# Nanobody mutations against a cyanobacterial lysozyme inhibitor domain

The surface covered by the binder consisted of β-strands and adjoining loops, with a mixture of charged, polar and hydrophobic side chains. It belonged to a C-type lysozyme inhibitor domain-containing protein from Cyanophyceae, and the sequence used may represent only one domain. All structures and binding effects were computed, and would need confirmation by experiment.

Target sequence: MKTLLKKSALLLALPICALANFSLPASADSTADLILSTRCQGGYNINIWKKKASGELLYRSTSSNGNLSLGGGTSKATEGVRVYKFRKGNYEYWVWDGTLDSPKSGTLEVYKNNRILMQKSCTKS

Starting nanobody (VHH): QVQLQESGGGLVQAGGSLRLSCAASGNIKGMSRMGWYRQAPGKEREFVAAIYWNGTTNYADSVKGRFTISRDNAKNTVYLQMNSLKPEDTAVYYCASGYTQYWGQGTQVTVSS

Folding the sequences together gives this model.
């Protein structure tokens, strides 16, 4: 009981209205290409998908604290490394694909109100 | 938007030392990796050193053993200690965050022989 309430509050910083947005059917993965799969410290597993028809970037994460789904992402390449950026309200989620030293590494950065909330090292799956 | 301000540049004789600072303020983004780059007259901007939030560091071969990068995460500040300076180290030194997404204005380092 306590664990479920805390997991819900922690991962769904927005009102539970994110669960009410059922515009995507269960087969969303069949309409999108997986472009990044990475495991991050703290038990976060993150997938970035690109919709085949629109090119929309999608963020999907799973963890012991729950799951998070975001859309409308953007990306930028800089010096051989790409970052995927997603925004929901006052939160931003940045997923770095590679580092200058290791293309198999990456970083998850989470911001709230433009302040760093979390930084995790990641390894591509 | 993040603002990066370098300081500590100047004129120094060969064999001397300087310590550069880069203070970050504003919308602090891209802080997982901070770095120093430099651009000598007539040359392309080149990588010097980087430090990750967890303290891991990287150096260009030309500065290994002479330069030390460090960071103070509480102050959002990155430092470059430059020892045993050579005339070839003369350049404008730039702080960057988010790899090369955000840049400071640069600080001039001039090493005379």
């Amino acid at each position: 009981m306590k664990t479920l309430l805390k997991k819900s509050a922690l991962l769904l910083a927005l009102p539970i209205c994110a669960l009410a947005n059922f515009s995507l059917p269960a087969s969303a993965d069949s309409t999108a290409d997986l472009i990044l799969s990475t495991r991050c410290q703290g038990g976060y597993n993150i997938n970035i998908w690109k919709k085949k028809a629109s090119g929309e970037l999608l963020y999907r994460s799973t963890s012991s604290n729950g799951n998070l789904s975001l859309g409308g992402g953007t990306s930028k390449a800089t010096e051989g490394v790409r970052v995927y950026k997603f925004r929901k309200g006052n939160y931003e989620y940045w997923v770095w694909d590679g580092t200058l030293d290791s293309p198999k590494s990456g970083t998850l950065e989470v911001y709230k109100n433009n302040r760093i909330l979390m930084q995790k090292s990641c390894t591509k799956s | 938007q993040v603002q990066l301000q370098e300081s500590g540049g100047g004129l120094v004789q060969a064999g001397g030392s300087l310590r550069l600072s880069c203070a970050a303020s504003g919308n602090i983004k891209g802080m997982s990796r901070m770095g120093w780059y430099r651009q000598a007259p007539g040359k392309e901007r080149e990588f010097v050193a980087a430090i990750y939030w967890n303290g891991t560091t990287n150096y260009a071969d030309s500065v290994k053993g002479r330069f030390t990068i460090s960071r103070d995460n509480a102050k959002n500040t990155v430092y470059l200690q430059m020892n045993s300076l050579k005339p070839e180290d003369t350049a404008v030194y730039y702080c960057a965050s988010g790899y090369t997404q955000y840049w400071g204005q640069g600080t001039q380092v001039t090493v005379s022989s």

Residues were numbered sequentially along each chain, not by an antibody scheme. Each step placed one mutation in the running best, which was replaced only when predicted binding improved.

## Across the binder's CDR loops

Step 1 introduced Trp53Phe in CDR2. The starting binder could not be placed reliably on the target, so none of its residues had known partners. The variant was predicted to bind less avidly than the running best. It also lacked a dependable pose, leaving the cost of the smaller ring unexplained.

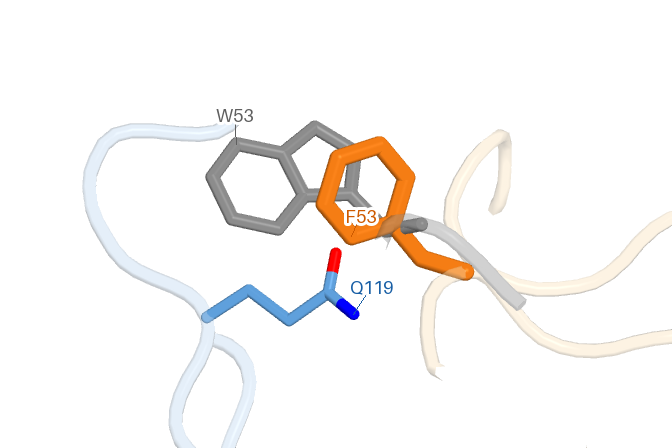
Trp53Phe with target Gln119; close-ups show the old side chain in gray, the new one in orange and target residues in blue. Here and below, any dashes link polar atoms that lie close in one sampled model; the text follows the consensus of the predictions, so the two can differ.

Step 2, Lys29Tyr, exchanged a CDR1 positive charge for an aromatic ring. The target was expected to find this an unchanged partner, and the pose remained uncertain.

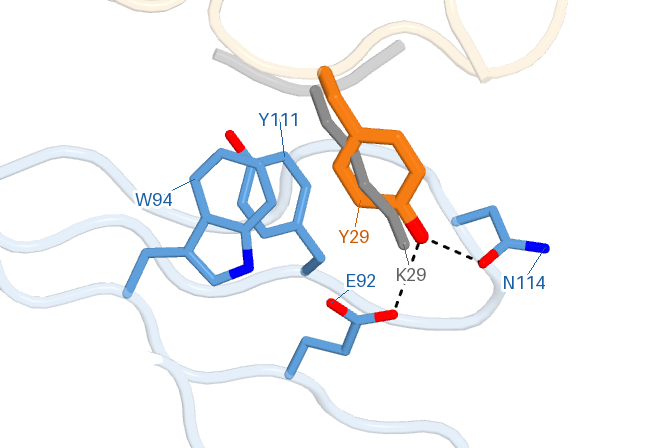
Lys29Tyr with target Glu92, Trp94, Tyr111 and Asn114.

Step 3, Ser32Gln, lengthened a polar side chain in CDR1. Its computed effect on binding was unfavorable. No trustworthy contacts emerged to show why.

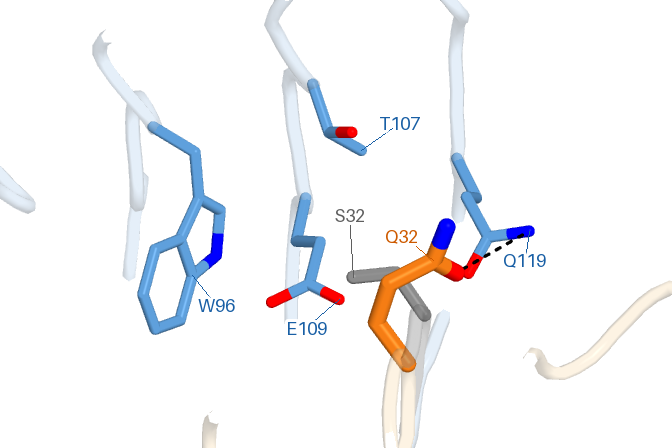
Ser32Gln with target Trp96, Thr107, Glu109 and Gln119.

Step 4, Ile28Leu, moved the branch point of a hydrophobic CDR1 side chain. The change was modelled as neutral for binding. Leu28 made no persistent contact with the target.

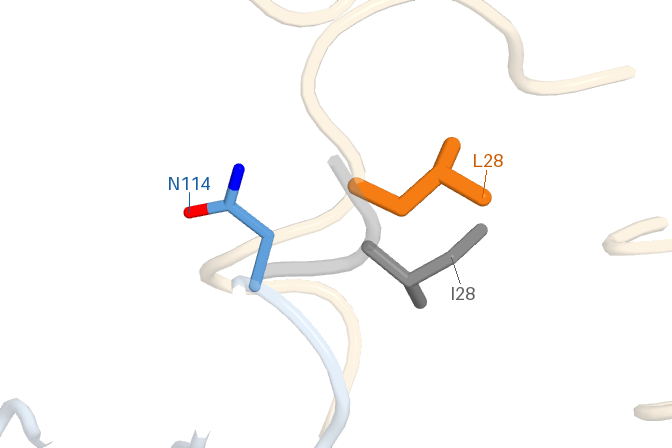
Ile28Leu with target Asn114.

Step 5, Ser32Arg, put a long, positive side chain in CDR1. Predicted binding worsened, and the pose stayed unresolved. Since glutamine also fared poorly, this position may prefer a small residue.

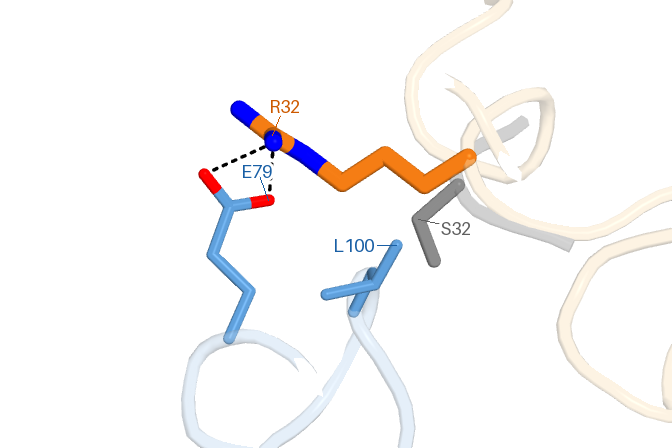
Ser32Arg with target Glu79 and Leu100, the old binder laid onto the new pose.

Step 6, Gly30Ser, added a small polar side chain to CDR1. Computed binding went down, with no reliable placement to account for it.

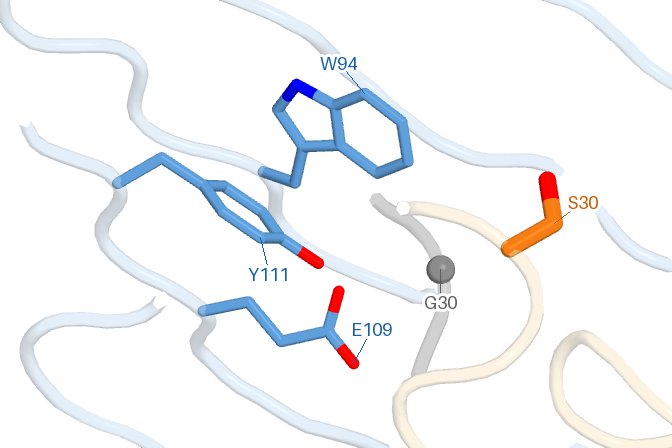
Gly30Ser with target Trp94, Glu109 and Tyr111.

Step 7, Thr100Ser, removed a methyl group in CDR3. The variant was expected to bind less avidly than the running best. Its position on the target was too uncertain to suggest a cause.

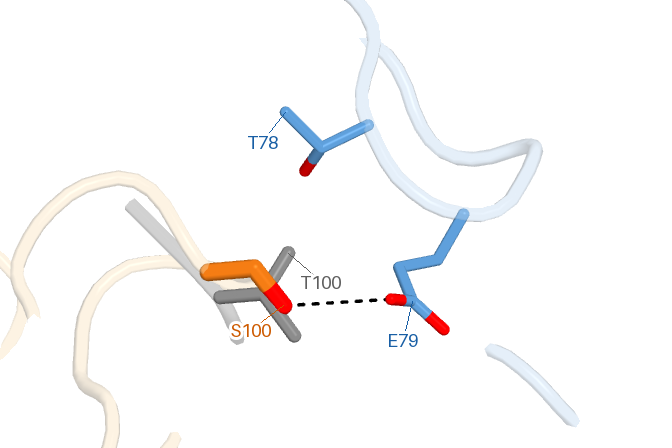
Thr100Ser with target Thr78 and Glu79.

Step 8, Met31Trp, replaced a flexible CDR1 side chain with a bulky ring system. The prediction was a looser partner for the target, again without interpretable contacts.

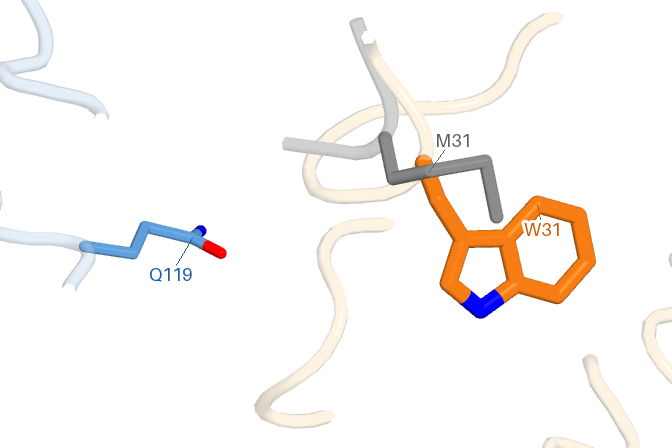
Met31Trp with target Gln119.

Step 9, Gly30Arg, added both bulk and charge to CDR1. The modelled effect was unfavorable, and no firm pose appeared. Serine had also been unfavorable here, so the loop may need backbone angles that glycine adopts most easily.

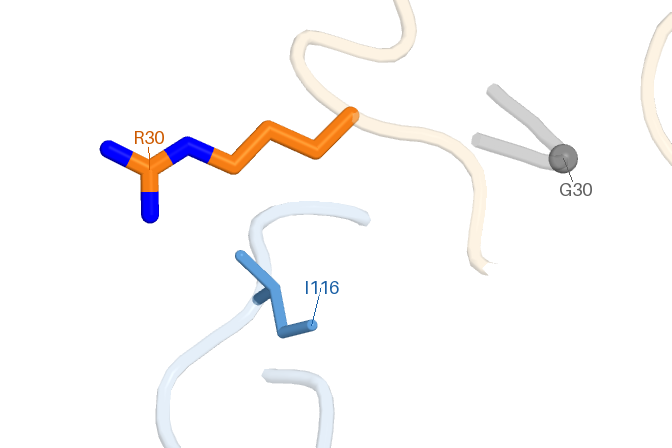
Gly30Arg with target Ile116, the old binder laid onto the new pose.

Step 10, Tyr102Phe, deleted a hydroxyl in CDR3. The change was predicted to hurt binding, for reasons the unsettled pose could not reveal. The starting sequence was still the running best.

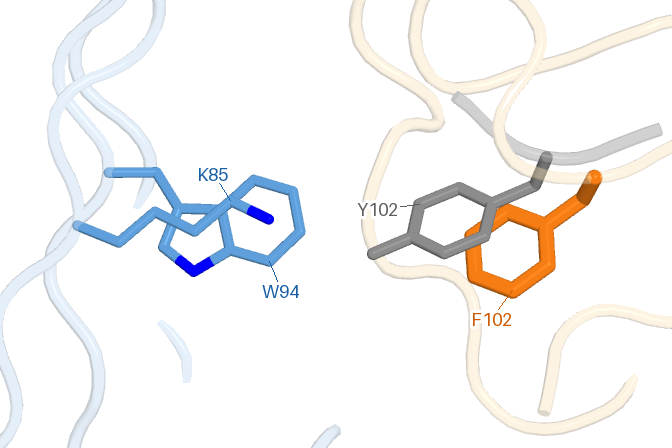
Tyr102Phe with target Lys85 and Trp94.

## Side chains of CDR1 and CDR3

Step 11, Ile28Glu, placed an acid in CDR1, where isoleucine had no established partner. Predicted binding improved, and the mutation was carried forward.

The binder now had a defined pose. Glu28 lay against target Arg115, formed a salt bridge with it and hydrogen-bonded to the backbone of target Ile116. Neither isoleucine nor leucine can make these polar side-chain interactions, which suggested that the carboxylate helped to anchor the loop.

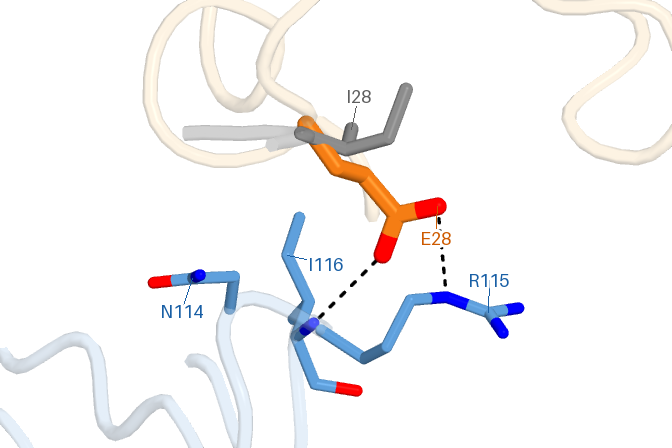
Ile28Glu with target Asn114, Arg115 and Ile116.

Step 12 introduced Gln101Asp in CDR3, where the glutamine only grazed target Lys76 and Thr78. Computed binding went up, and this variant became the running best.

The new aspartate formed a salt bridge with target Lys76. Elsewhere, binder Asn27 came to rest on target Asn114 and binder Thr100 gained a hydrogen bond to target Glu79, while a backbone hydrogen bond between binder Lys29 and target Tyr111 was lost. Turning a marginal contact into a charge pair probably contributed, although the neighboring adjustments may also have mattered.

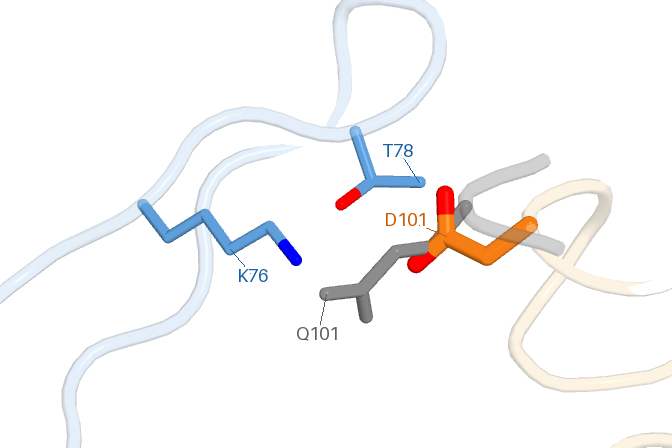
Gln101Asp with target Lys76 and Thr78.

## The target surface around Thr99

Step 13 introduced Tyr52Arg in CDR2. The tyrosine had hydrogen-bonded to target Asp101 and leaned on target Thr107 and Gln119. The variant was predicted to bind less avidly than the running best and was set aside.

The pose shifted, and Arg52 rested on target Thr99 without pairing with target Asp101. Binder Arg33 gained a salt bridge, and binder Tyr37 a hydrogen bond, to target Glu79. However, binder Asn58 lost its hydrogen bond to target Asp101, and binder Tyr99 left target Thr99 and Leu100. The rigid ring with its hydroxyl apparently held this region better than a flexible cation, despite the nearby acid.

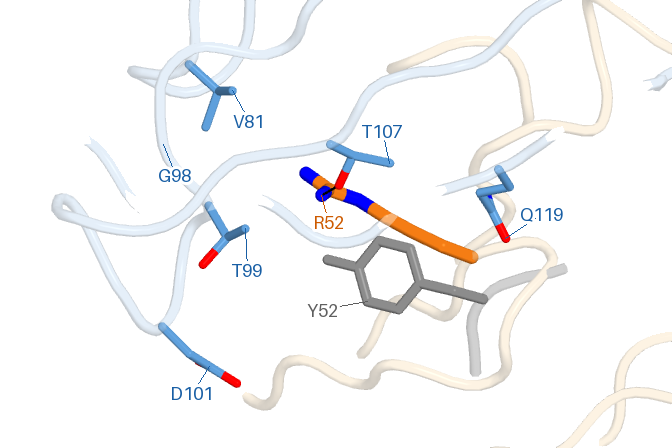
Tyr52Arg with target Val81, Gly98, Thr99, Asp101, Thr107 and Gln119.

Step 14 introduced Tyr99Pro in CDR3. This tyrosine had covered a largely nonpolar patch made of target Thr78, Val81, Trp96, Thr99 and Leu100. The target was expected to find the variant an unchanged partner, so the tyrosine stayed.

In a shifted pose, Pro99 sat against target Trp94 and Trp96. Binder Ser32 gained packing on Trp94 and a hydrogen bond to Trp96, which binder Arg33 also reached. Meanwhile, binder Arg33 left target Leu100, and binder Tyr52 left target Thr107 and Gln119. Proline packs well on aromatic rings, and the new contacts plausibly offset those lost.

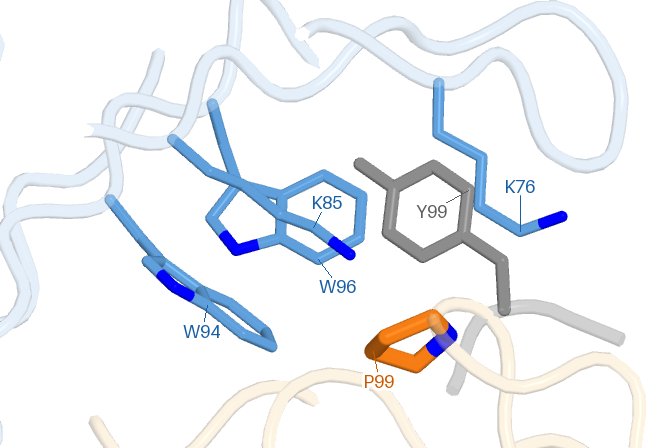
Tyr99Pro with target Lys76, Lys85, Trp94 and Trp96, the old binder laid onto the new pose.

## Polar contacts of CDR1 and CDR2

Step 15 introduced Lys29Leu in CDR1. The lysine had packed against target Glu92, Trp94, Tyr111 and Asn114, with a salt bridge to Glu92 and a hydrogen bond to Asn114. It also lay close to the like charge of target Arg87. The computed effect was strongly unfavorable, and the mutation was dropped.

Leu29 kept the same packing partners but lost the polar bonds. The pose shifted, separating binder Arg33 from target Leu100 and binder Tyr52 from target Thr107 and Gln119. Those separations had been tolerated with Tyr99Pro, so the missing amino group was the likelier cause, outweighing any relief of repulsion. Lys29Tyr had also removed the charge, at no predicted cost, but in a binder that had no settled pose to lose.

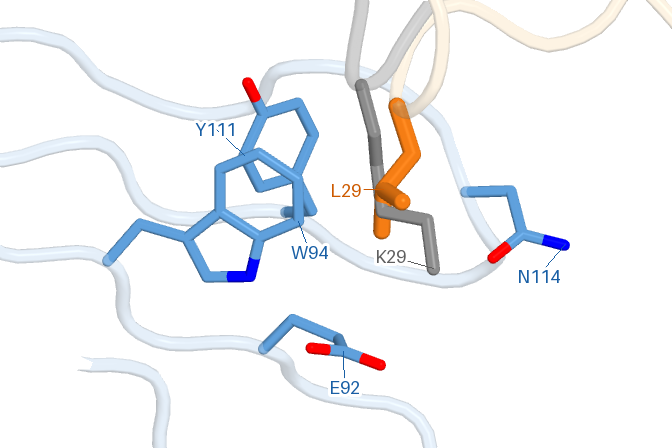
Lys29Leu with target Glu92, Trp94, Tyr111 and Asn114.

Step 16 introduced Asn58Tyr in CDR2, where the asparagine had touched and hydrogen-bonded to target Asp101. The change was predicted to help binding greatly, and it was retained.

Tyr58 still packed against target Asp101 but made no hydrogen bond to it. Binder Tyr52 gained a hydrogen bond to target Thr99 and packing against target Thr99 and Asp101. The benefit may therefore have been partly indirect, with the larger ring helping to seat Tyr52 on this target loop.

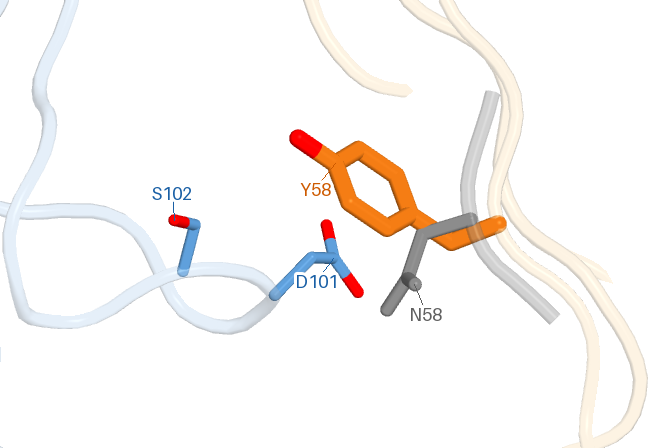
Asn58Tyr with target Asp101 and Ser102.

## The complete interface

The best design overall was Ile28Glu/Asn58Tyr/Gln101Asp. It was predicted to bind far better than the starting nanobody, and its interface was modelled with confidence.

Final sequence: QVQLQESGGGLVQAGGSLRLSCAASGNEKGMSRMGWYRQAPGKEREFVAAIYWNGTTYYADSVKGRFTISRDNAKNTVYLQMNSLKPEDTAVYYCASGYTDYWGQGTQVTVSS

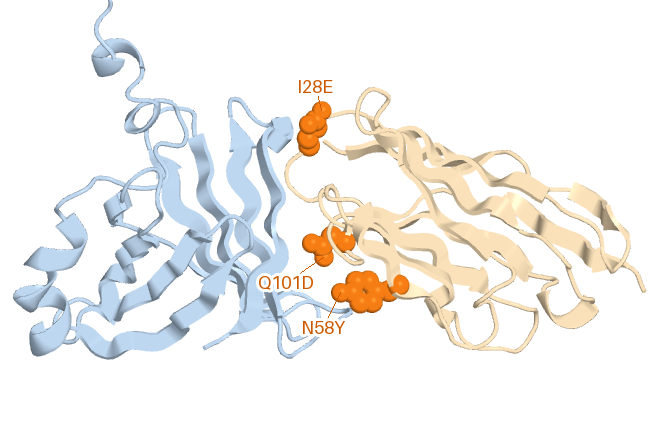
The whole final complex, with the target in pale blue, the binder in pale orange and side chains that differ from the start as orange spheres.

In CDR1, the predictions favored matched charges: an acid at binder position 28 for target Arg115, and lysine at 29 for target Glu92. Binder Ser32 hydrogen-bonded to target Glu109, while binder Arg33 paired with target Asp101 and packed on target Leu100.

In CDR2, they favored tyrosines at 52 and 58 against the loop bearing target Thr99 and Asp101. Binder Trp53 covered target Ile116 and Gln119, and binder Asn54 hydrogen-bonded to target Gln119 and Ser121.

In CDR3, position 99 suited a ring that could pack on nonpolar surface, whether tyrosine or, in a shifted pose, proline. Binder Thr100 hydrogen-bonded to target Glu79. Aspartate was favored at binder position 101, although its salt bridge to target Lys76 was not among the final model's contacts.

The predictions argued most strongly against leucine at binder position 29, and also against arginine at 52. With less certainty, because those variants lacked reliable poses, they favored keeping Gly30 and Ser32 small and leaving Met31, Trp53, Thr100 and Tyr102 of the binder unchanged.